Target, a JAB domain-containing protein from Bacillales (possibly a single domain of it): MVQEVEARYVIRCPEDAAKTAARFIGDDDREVFFVMCLNTKNEVVAVHRCHVGALNMSVVHPREVFKVAILNNAASIIVAHQYPSGNVTPSREDVEITQRLAETGKIIGIEVLDHVIINYKAEYTSLRERGVFLE

Starting binder, a 119-residue nanobody (VHH), numbered sequentially along the chain: EVQLVESGGGLVQPGGSLRLSCAASGFTFSDFGMSWVRQAPGKGLEWVSYINDNGGYTNYADSVKGRFTISRDNSKNTLYLQMNSLRAEDTASYYCARVPSYSGDGPVWGQGTLVTVSS

The two are predicted to dock like this:
Amino acid sequence: MVQEVEARYVIRCPEDAAKTAARFIGDDDREVFFVMCLNTKNEVVAVHRCHVGALNMSVVHPREVFKVAILNNAASIIVAHQYPSGNVTPSREDVEITQRLAETGKIIGIEVLDHVIINYKAEYTSLRERGVFLE
Amino acid sequence: EVQLVESGGGLVQPGGSLRLSCAASGFTFSDFGMSWVRQAPGKGLEWVSYINDNGGYTNYADSVKGRFTISRDNSKNTLYLQMNSLRAEDTASYYCARVPSYSGDGPVWGQGTLVTVSS
């Protein structure tokens, strides 16, 4: 489900990403995986909830993520993930999907800037800060 | 030329302390978040700590919380890692890394400095 964004949210760092994602989560405490599409000024132009509820990381496919990015003319994307527990510790599967998305983004020309594990309080872990994007 | 050069590694007894430094050159240091990453002999890379561009936000791996402190001095283009209460499992090569920016600048790695914690 894609939401058009009327307010301008500029994402310059993982903290901005977490705060912005928390606004789109609202009071939802379910497991959510979503994509924030950014323009060349790092402004959020669209948000898409790829999965809601019990998430199996095997169903988060690059084709679904980048379909959203392409349709929204994204220059880059940030993906975000909330666990129902509010725990922001990344799983091994979170790392694996991030690497796959980053590789796909290089091929397609829509960069994946980060994957942030977040909760509704805007607490977060950035996989970029954790070295997942270090080659 | 963008460079990161680590120093301060060495041999230390369990319970001891070391301070690692990372000198940055060739880029605007104050524009980037920085991390320490380590690699124990025969193991993969393990993220240790992160500090954002102005030092206002830091984060640590659970294995080092309360013992290690990341800091930076942007006037000296230098990143630091204060390591206290060292344990044998902290033995590793420690790398300084410039975290990729949201503006598309890629990662930069230092050469590493070896820390050996041994009786």

The site centres on the target's helical Arg128, Glu129 and Arg130, the loop that follows through Leu134, and a nearby patch that includes Ile11 to Pro14, Ile78, Leu113 and Asp114. The nanobody meets it with all three CDRs and two framework tryptophans. Every structure and binding outcome here comes from computation, and none has been measured in the lab. Each variant adds one mutation to the incumbent, the best design so far.

## Variant 1: S103L

The binder's Ser103, in CDR3, has no steady contact with the target. When S103L is introduced, the predicted complex is weaker, and the starting design remains the incumbent.

The variant cannot be placed on the target with confidence, so contacts offer no explanation. A larger, hydrophobic side chain may disturb the loop beside the binder's Tyr102.

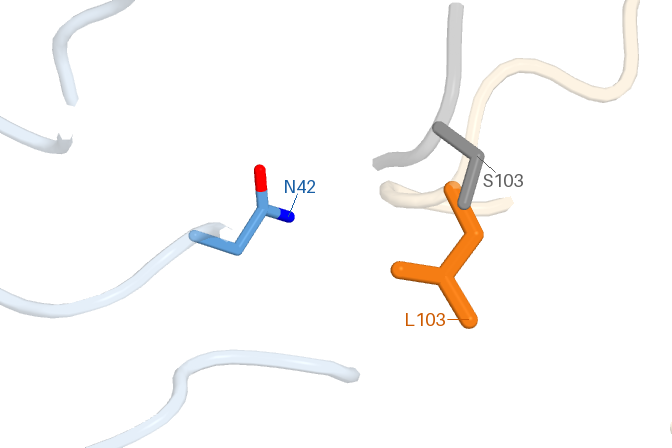
S103L near the target's Asn42, with the old side chain in gray, the new one in orange and the target in blue. Only one of the repeated predictions is pictured each time, with dashes for its possible hydrogen bonds; only those that persist from model to model count as bonds in the text.

## Variant 2: N59L

Asn59, in the binder's CDR2, only grazes the target's Arg130. With N59L, predicted binding improves, and this variant becomes the incumbent.

Leu59 packs against the target's Glu129. Elsewhere, the binder's Trp47 gains contact with the target's Gly131, while its Pro100 loses contact with the target's Leu134. Glutamate and arginine have hydrocarbon stems beneath their charged tips, and an aliphatic side chain probably covers that surface better than a polar amide does.

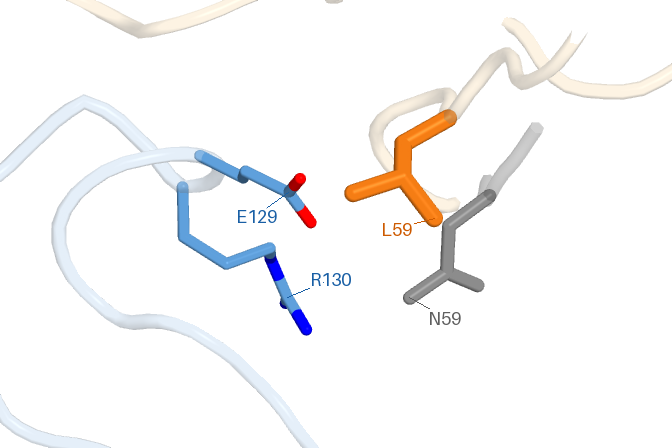
N59L beside the target's Glu129 and Arg130.

## Variant 3: P100W

The binder's Pro100, in CDR3, hydrogen-bonds through its backbone to the target's Arg128 and rests against the target's Phe133. The prediction for P100W flags a large loss of affinity, so the mutation is dropped.

No reliable binding pose emerges. Proline is compact and restricts the backbone, so tryptophan may both crowd the interface and loosen the loop shape that presents the hydrogen bond.

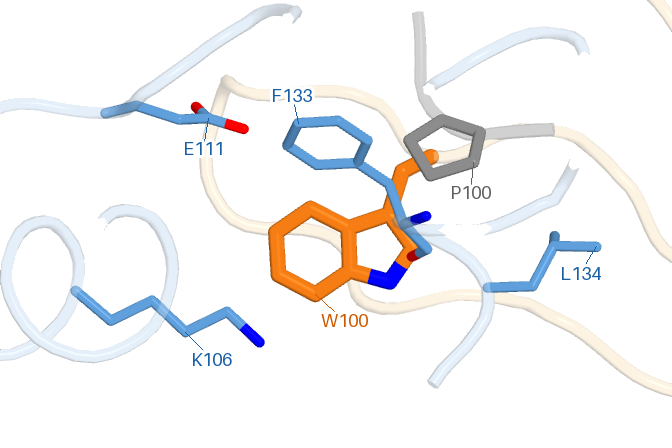
P100W, laid onto the earlier design's pose, with the target's Lys106, Glu111, Phe133 and Leu134.

## Variant 4: V99D

Val99, in the binder's CDR3, lies against the target's Arg128. V99D leaves predicted affinity far below the incumbent's, and valine stays.

Again the pose is uncertain. Aspartate might seem a natural partner for arginine, but valine's contribution is nonpolar packing. A carboxylate here probably sheds water without finding a well-placed partner, and the target's Glu129 may repel it.

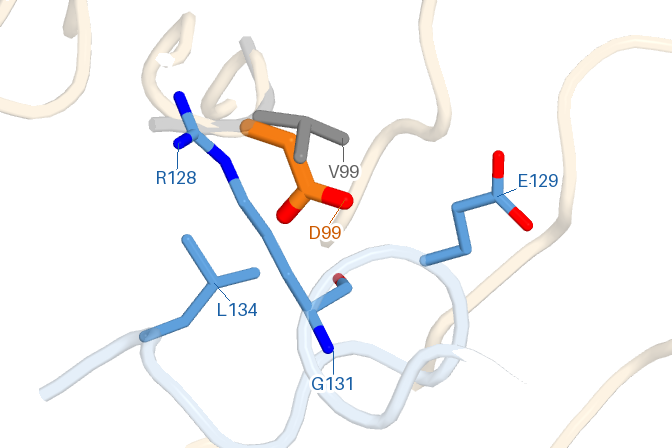
V99D with the target's Arg128, Glu129, Gly131 and Leu134.

## Variant 5: P107A

The binder's Pro107, late in CDR3, packs against the target's Leu134. When you put P107A into the binder, predicted affinity rises, and the mutation joins N59L in the incumbent.

Ala107 makes only light contact with Leu134, while the binder's Leu59 picks up the target's Arg130. Since direct contact shrinks, the benefit may be indirect: a small residue without proline's ring could let the loop settle more comfortably around Leu134.

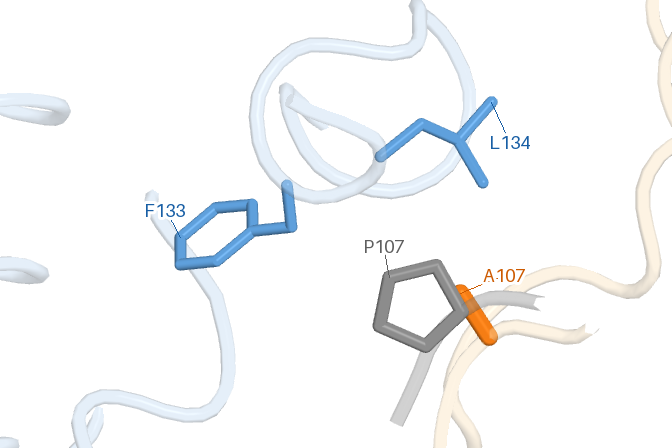
P107A beside the target's Phe133 and Leu134.

## Variant 6: Y57R

Tyr57, in the binder's CDR2, leans on the target's Glu129. When Y57R is introduced, the modelled complex is tighter, and the incumbent now carries N59L, P107A and Y57R.

Arg57 keeps the packing against Glu129, adds a salt bridge to it and reaches the target's Tyr124. The likely advantage is that arginine's long stem preserves the surface contact while its positive tip pairs with the carboxylate.

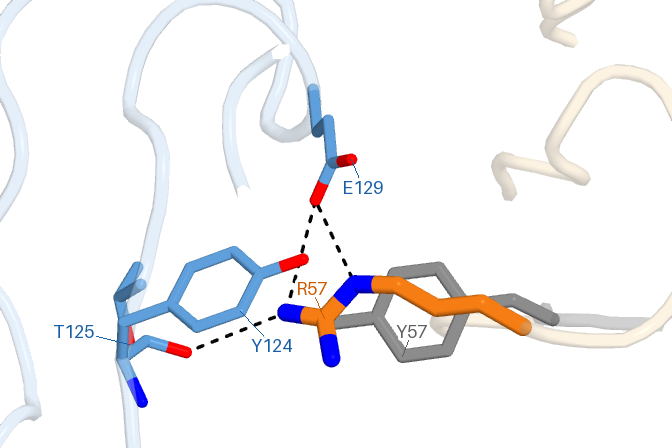
Y57R with the target's Tyr124, Thr125 and Glu129.

## Variant 7: L59I

The binder's Leu59 rests on the target's Glu129. With L59I, predicted binding is essentially unchanged, and the incumbent keeps leucine.

Ile59 packs against both Glu129 and Arg130 of the target, with no clear benefit from the added contact. This position seems to reward an aliphatic side chain of this size, wherever it branches.

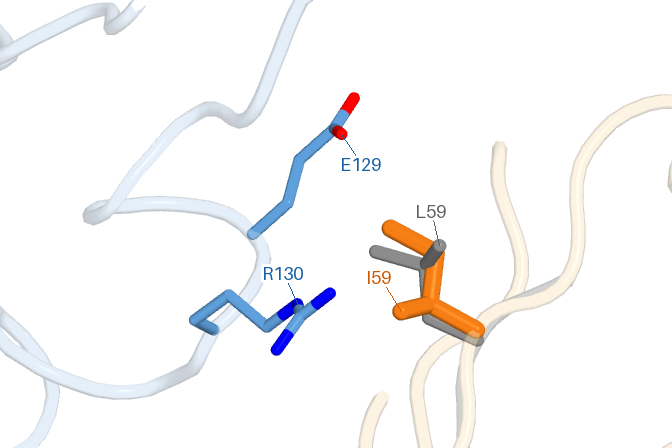
L59I beside the target's Glu129 and Arg130.

## Variant 8: A107M

In the incumbent's model, the binder's Ala107 sits against the target's Leu134. The prediction for A107M points to a loss of affinity, so alanine is kept.

Met107 still packs on Leu134, and the binder's Val37 now does too. However, the binder's Ala97 loses that contact, and its Pro100 loses the backbone hydrogen bond to the target's Arg128. The longer side chain probably displaces Leu134 and shifts the surrounding fit, consistent with alanine also outperforming proline here.

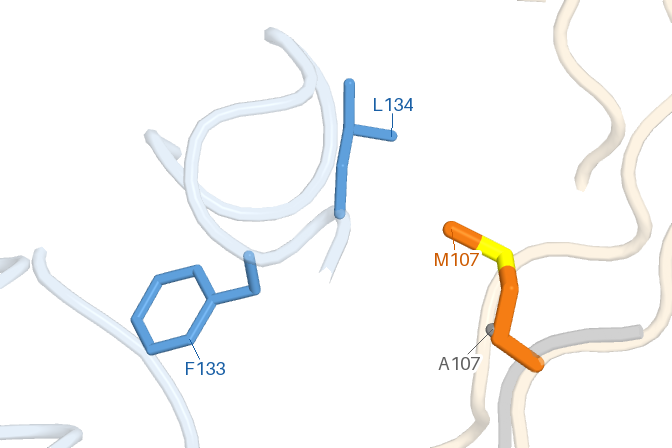
A107M beside the target's Phe133 and Leu134.

## Variant 9: Y102F

Tyr102, in the binder's CDR3, is surrounded by the target's Ile11, Arg12, Cys13, Pro14, Ile78, Leu113, Asp114 and Arg128. It also hydrogen-bonds to the target's Asp114 and, through its backbone, to Asn42. Y102F retains about the same predicted affinity, and the incumbent stands.

Phe102 keeps all the packing and the bond to Asn42, losing only the bond to Asp114. The ring appears to do most of the work in this pocket, with little net contribution from the hydroxyl.

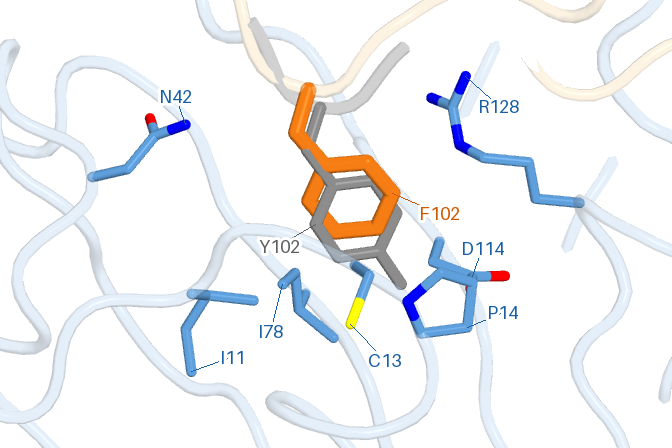
Y102F among the target's Ile11, Cys13, Pro14, Asn42, Ile78, Asp114 and Arg128.

## Variant 10: R98K

The binder's Arg98, at the base of CDR3, just brushes the target's Leu134. When you put R98K into the binder, predicted affinity falls, so arginine remains.

Lys98 has the same charge and the same marginal contact, so the interface does not explain the loss. Arginine at this position often braces CDR3 within antibody domains, and lysine may do that less well.

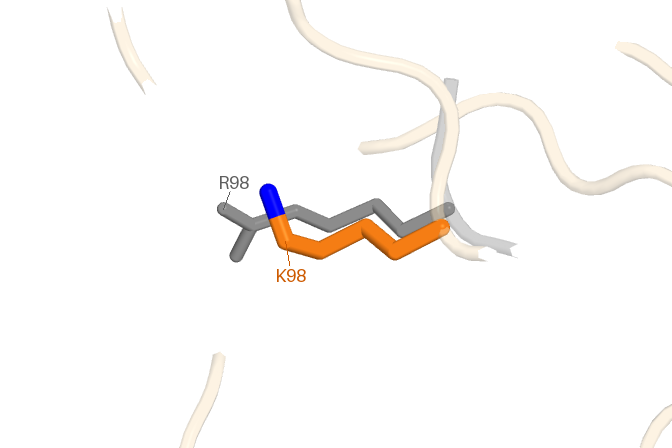
R98K, with no target residue close enough to be drawn.

## Variant 11: A97L

Ala97, also at the base of the binder's CDR3, packs against the target's Leu134. When A97L is introduced, the predicted complex is much weaker, and the mutation is discarded.

Despite being larger, Leu97 hardly reaches Leu134. The binder also loses Leu59's packing on the target's Glu129 and Pro100's hydrogen bond to the target's Arg128. The extra bulk probably does not fit and pushes the partners out of register.

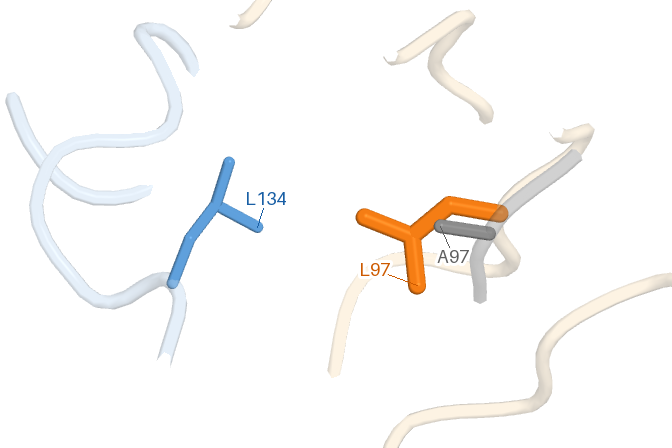
A97L beside the target's Leu134.

## Variant 12: P100Y

The binder's Pro100 makes its backbone hydrogen bond to the target's Arg128. With P100Y, predicted binding deteriorates sharply, and proline stays.

Tyr100 packs against Arg128, but the hydrogen bond is gone. The binder's Trp47 gains a hydrogen bond to the backbone of the target's Glu129, while Leu59 loses contact with Glu129 and Ala97 with the target's Leu134. Together with P100W, this suggests that a large aromatic cannot replace proline's compact shape or its hold on the backbone.

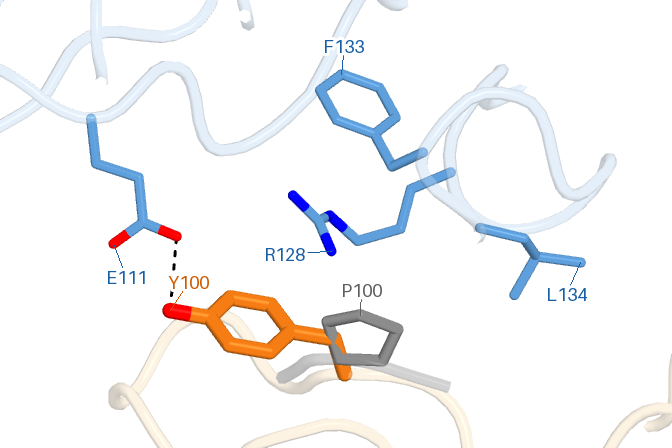
P100Y with the target's Glu111, Arg128, Phe133 and Leu134.

## Variant 13: Y102K

The binder's Tyr102 fills the pocket lined by the target's Ile11 to Pro14, Ile78 and Leu113, and hydrogen-bonds to Asn42 and Asp114. The prediction for Y102K flags a large loss of affinity, leaving the incumbent in place.

The model finds no dependable pose. Although lysine could in principle pair with Asp114, it lacks a flat ring and would bring positive charge into a partly hydrophobic pocket near the target's Arg12 and Arg128. Given that phenylalanine is tolerated, the ring is probably what this pocket needs.

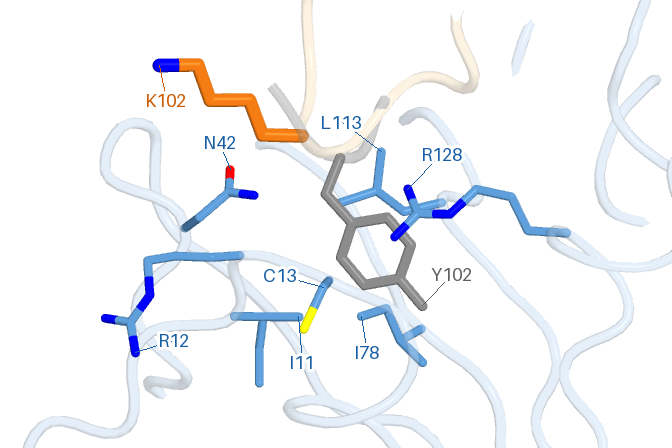
Y102K among the target's Ile11, Arg12, Cys13, Asn42, Ile78, Leu113 and Arg128.

## Variant 14: A97G

The methyl group of the binder's Ala97 meets the target's Leu134. A97G leaves predicted affinity greatly diminished, so alanine is retained.

Gly97 has no lasting contact with the target. Removing the methyl probably opens a gap and may make the base of CDR3 more flexible. With leucine also faring badly, the space appears closely matched to alanine.

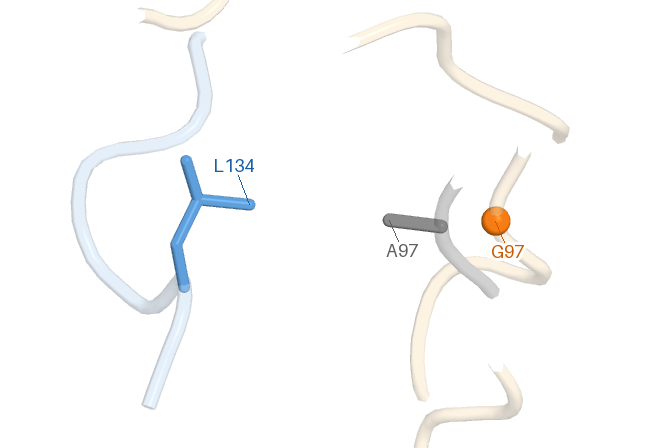
A97G beside the target's Leu134.

## Variant 15: S101I

Ser101, in the binder's CDR3, makes only glancing contact with the target's Arg128. When you put S101I into the binder, predicted affinity falls, and the mutation is not carried forward.

Ile101 packs against the target's Pro14 and Arg128, but the binder's Val99 loses Arg128 and its Ala97 loses the target's Leu134. The branched side chain seems to gain its contacts by shifting the loop away from more useful ones.

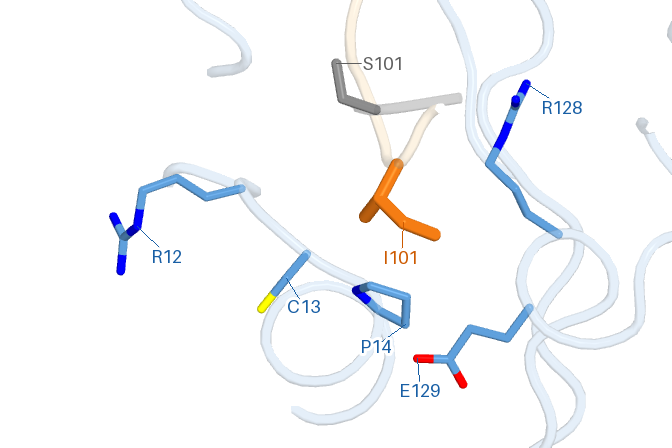
S101I with the target's Arg12, Cys13, Pro14, Arg128 and Glu129.

## Variant 16: S35V

In the incumbent, the binder's Ser35, in CDR1, lightly touches the target's Glu129 and Leu134. When S35V is introduced, the modelled complex is about as tight as before, and serine stays.

Val35 packs against Leu134. The binder's Trp47 gains a hydrogen bond to the backbone of Glu129 but loses contact with the target's Gly131. These small changes may simply offset one another.

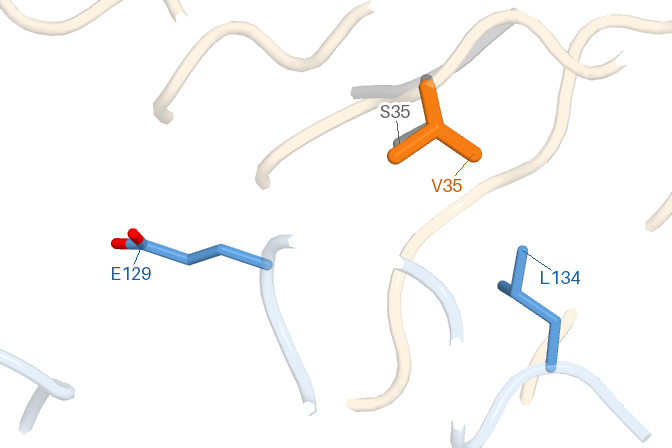
S35V beside the target's Glu129 and Leu134.

## The resulting design

The best design overall is variant 6, which carries Y57R, N59L and P107A. It is predicted to bind far better than the starting nanobody, and its interface is modelled with confidence.

Final sequence: EVQLVESGGGLVQPGGSLRLSCAASGFTFSDFGMSWVRQAPGKGLEWVSYINDNGGRTLYADSVKGRFTISRDNSKNTLYLQMNSLRAEDTASYYCARVPSYSGDGAVWGQGTLVTVSS

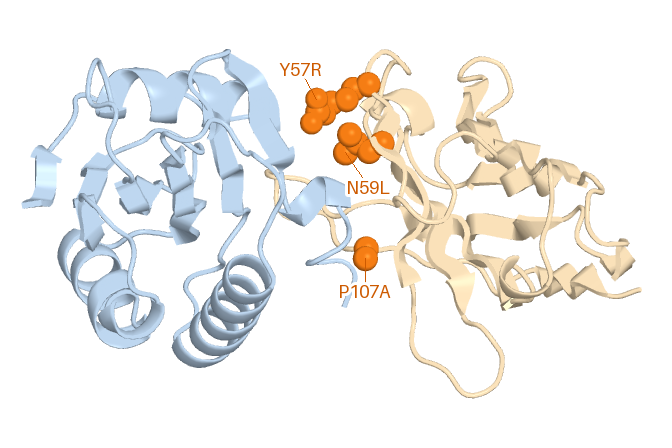
The whole final complex, with the target in pale blue, the binder in pale orange and the side chains that differ from the start as orange spheres.

## What this target wants from a binder

The predictions favor an aromatic ring at binder position 102, either tyrosine or phenylalanine, in the pocket around the target's Ile11 to Pro14, Ile78 and Leu113. Beside the target's Arg128, they favor nonpolar Val99 and compact Pro100 with its backbone hydrogen bond. At the target's Glu129, they favor a positive partner, Arg57, with leucine or isoleucine alongside at 59.

Around the target's Leu134, the preference is for alanine at binder positions 97 and 107, while 35 accepts serine or valine. The binder's Trp47, Tyr50 and Trp109 also contact the target's stretch from Glu129 to Leu134, though none has been varied.

The predictions argue against charge at 99 or 102, large aromatics at 100, glycine at 97, lysine for Arg98, and bulky hydrophobic residues at 97, 101, 103 or 107. In these models, the gains come from matching CDR2's chemistry to Glu129 and trimming position 107, while every enlargement of a CDR3 side chain lowers predicted affinity.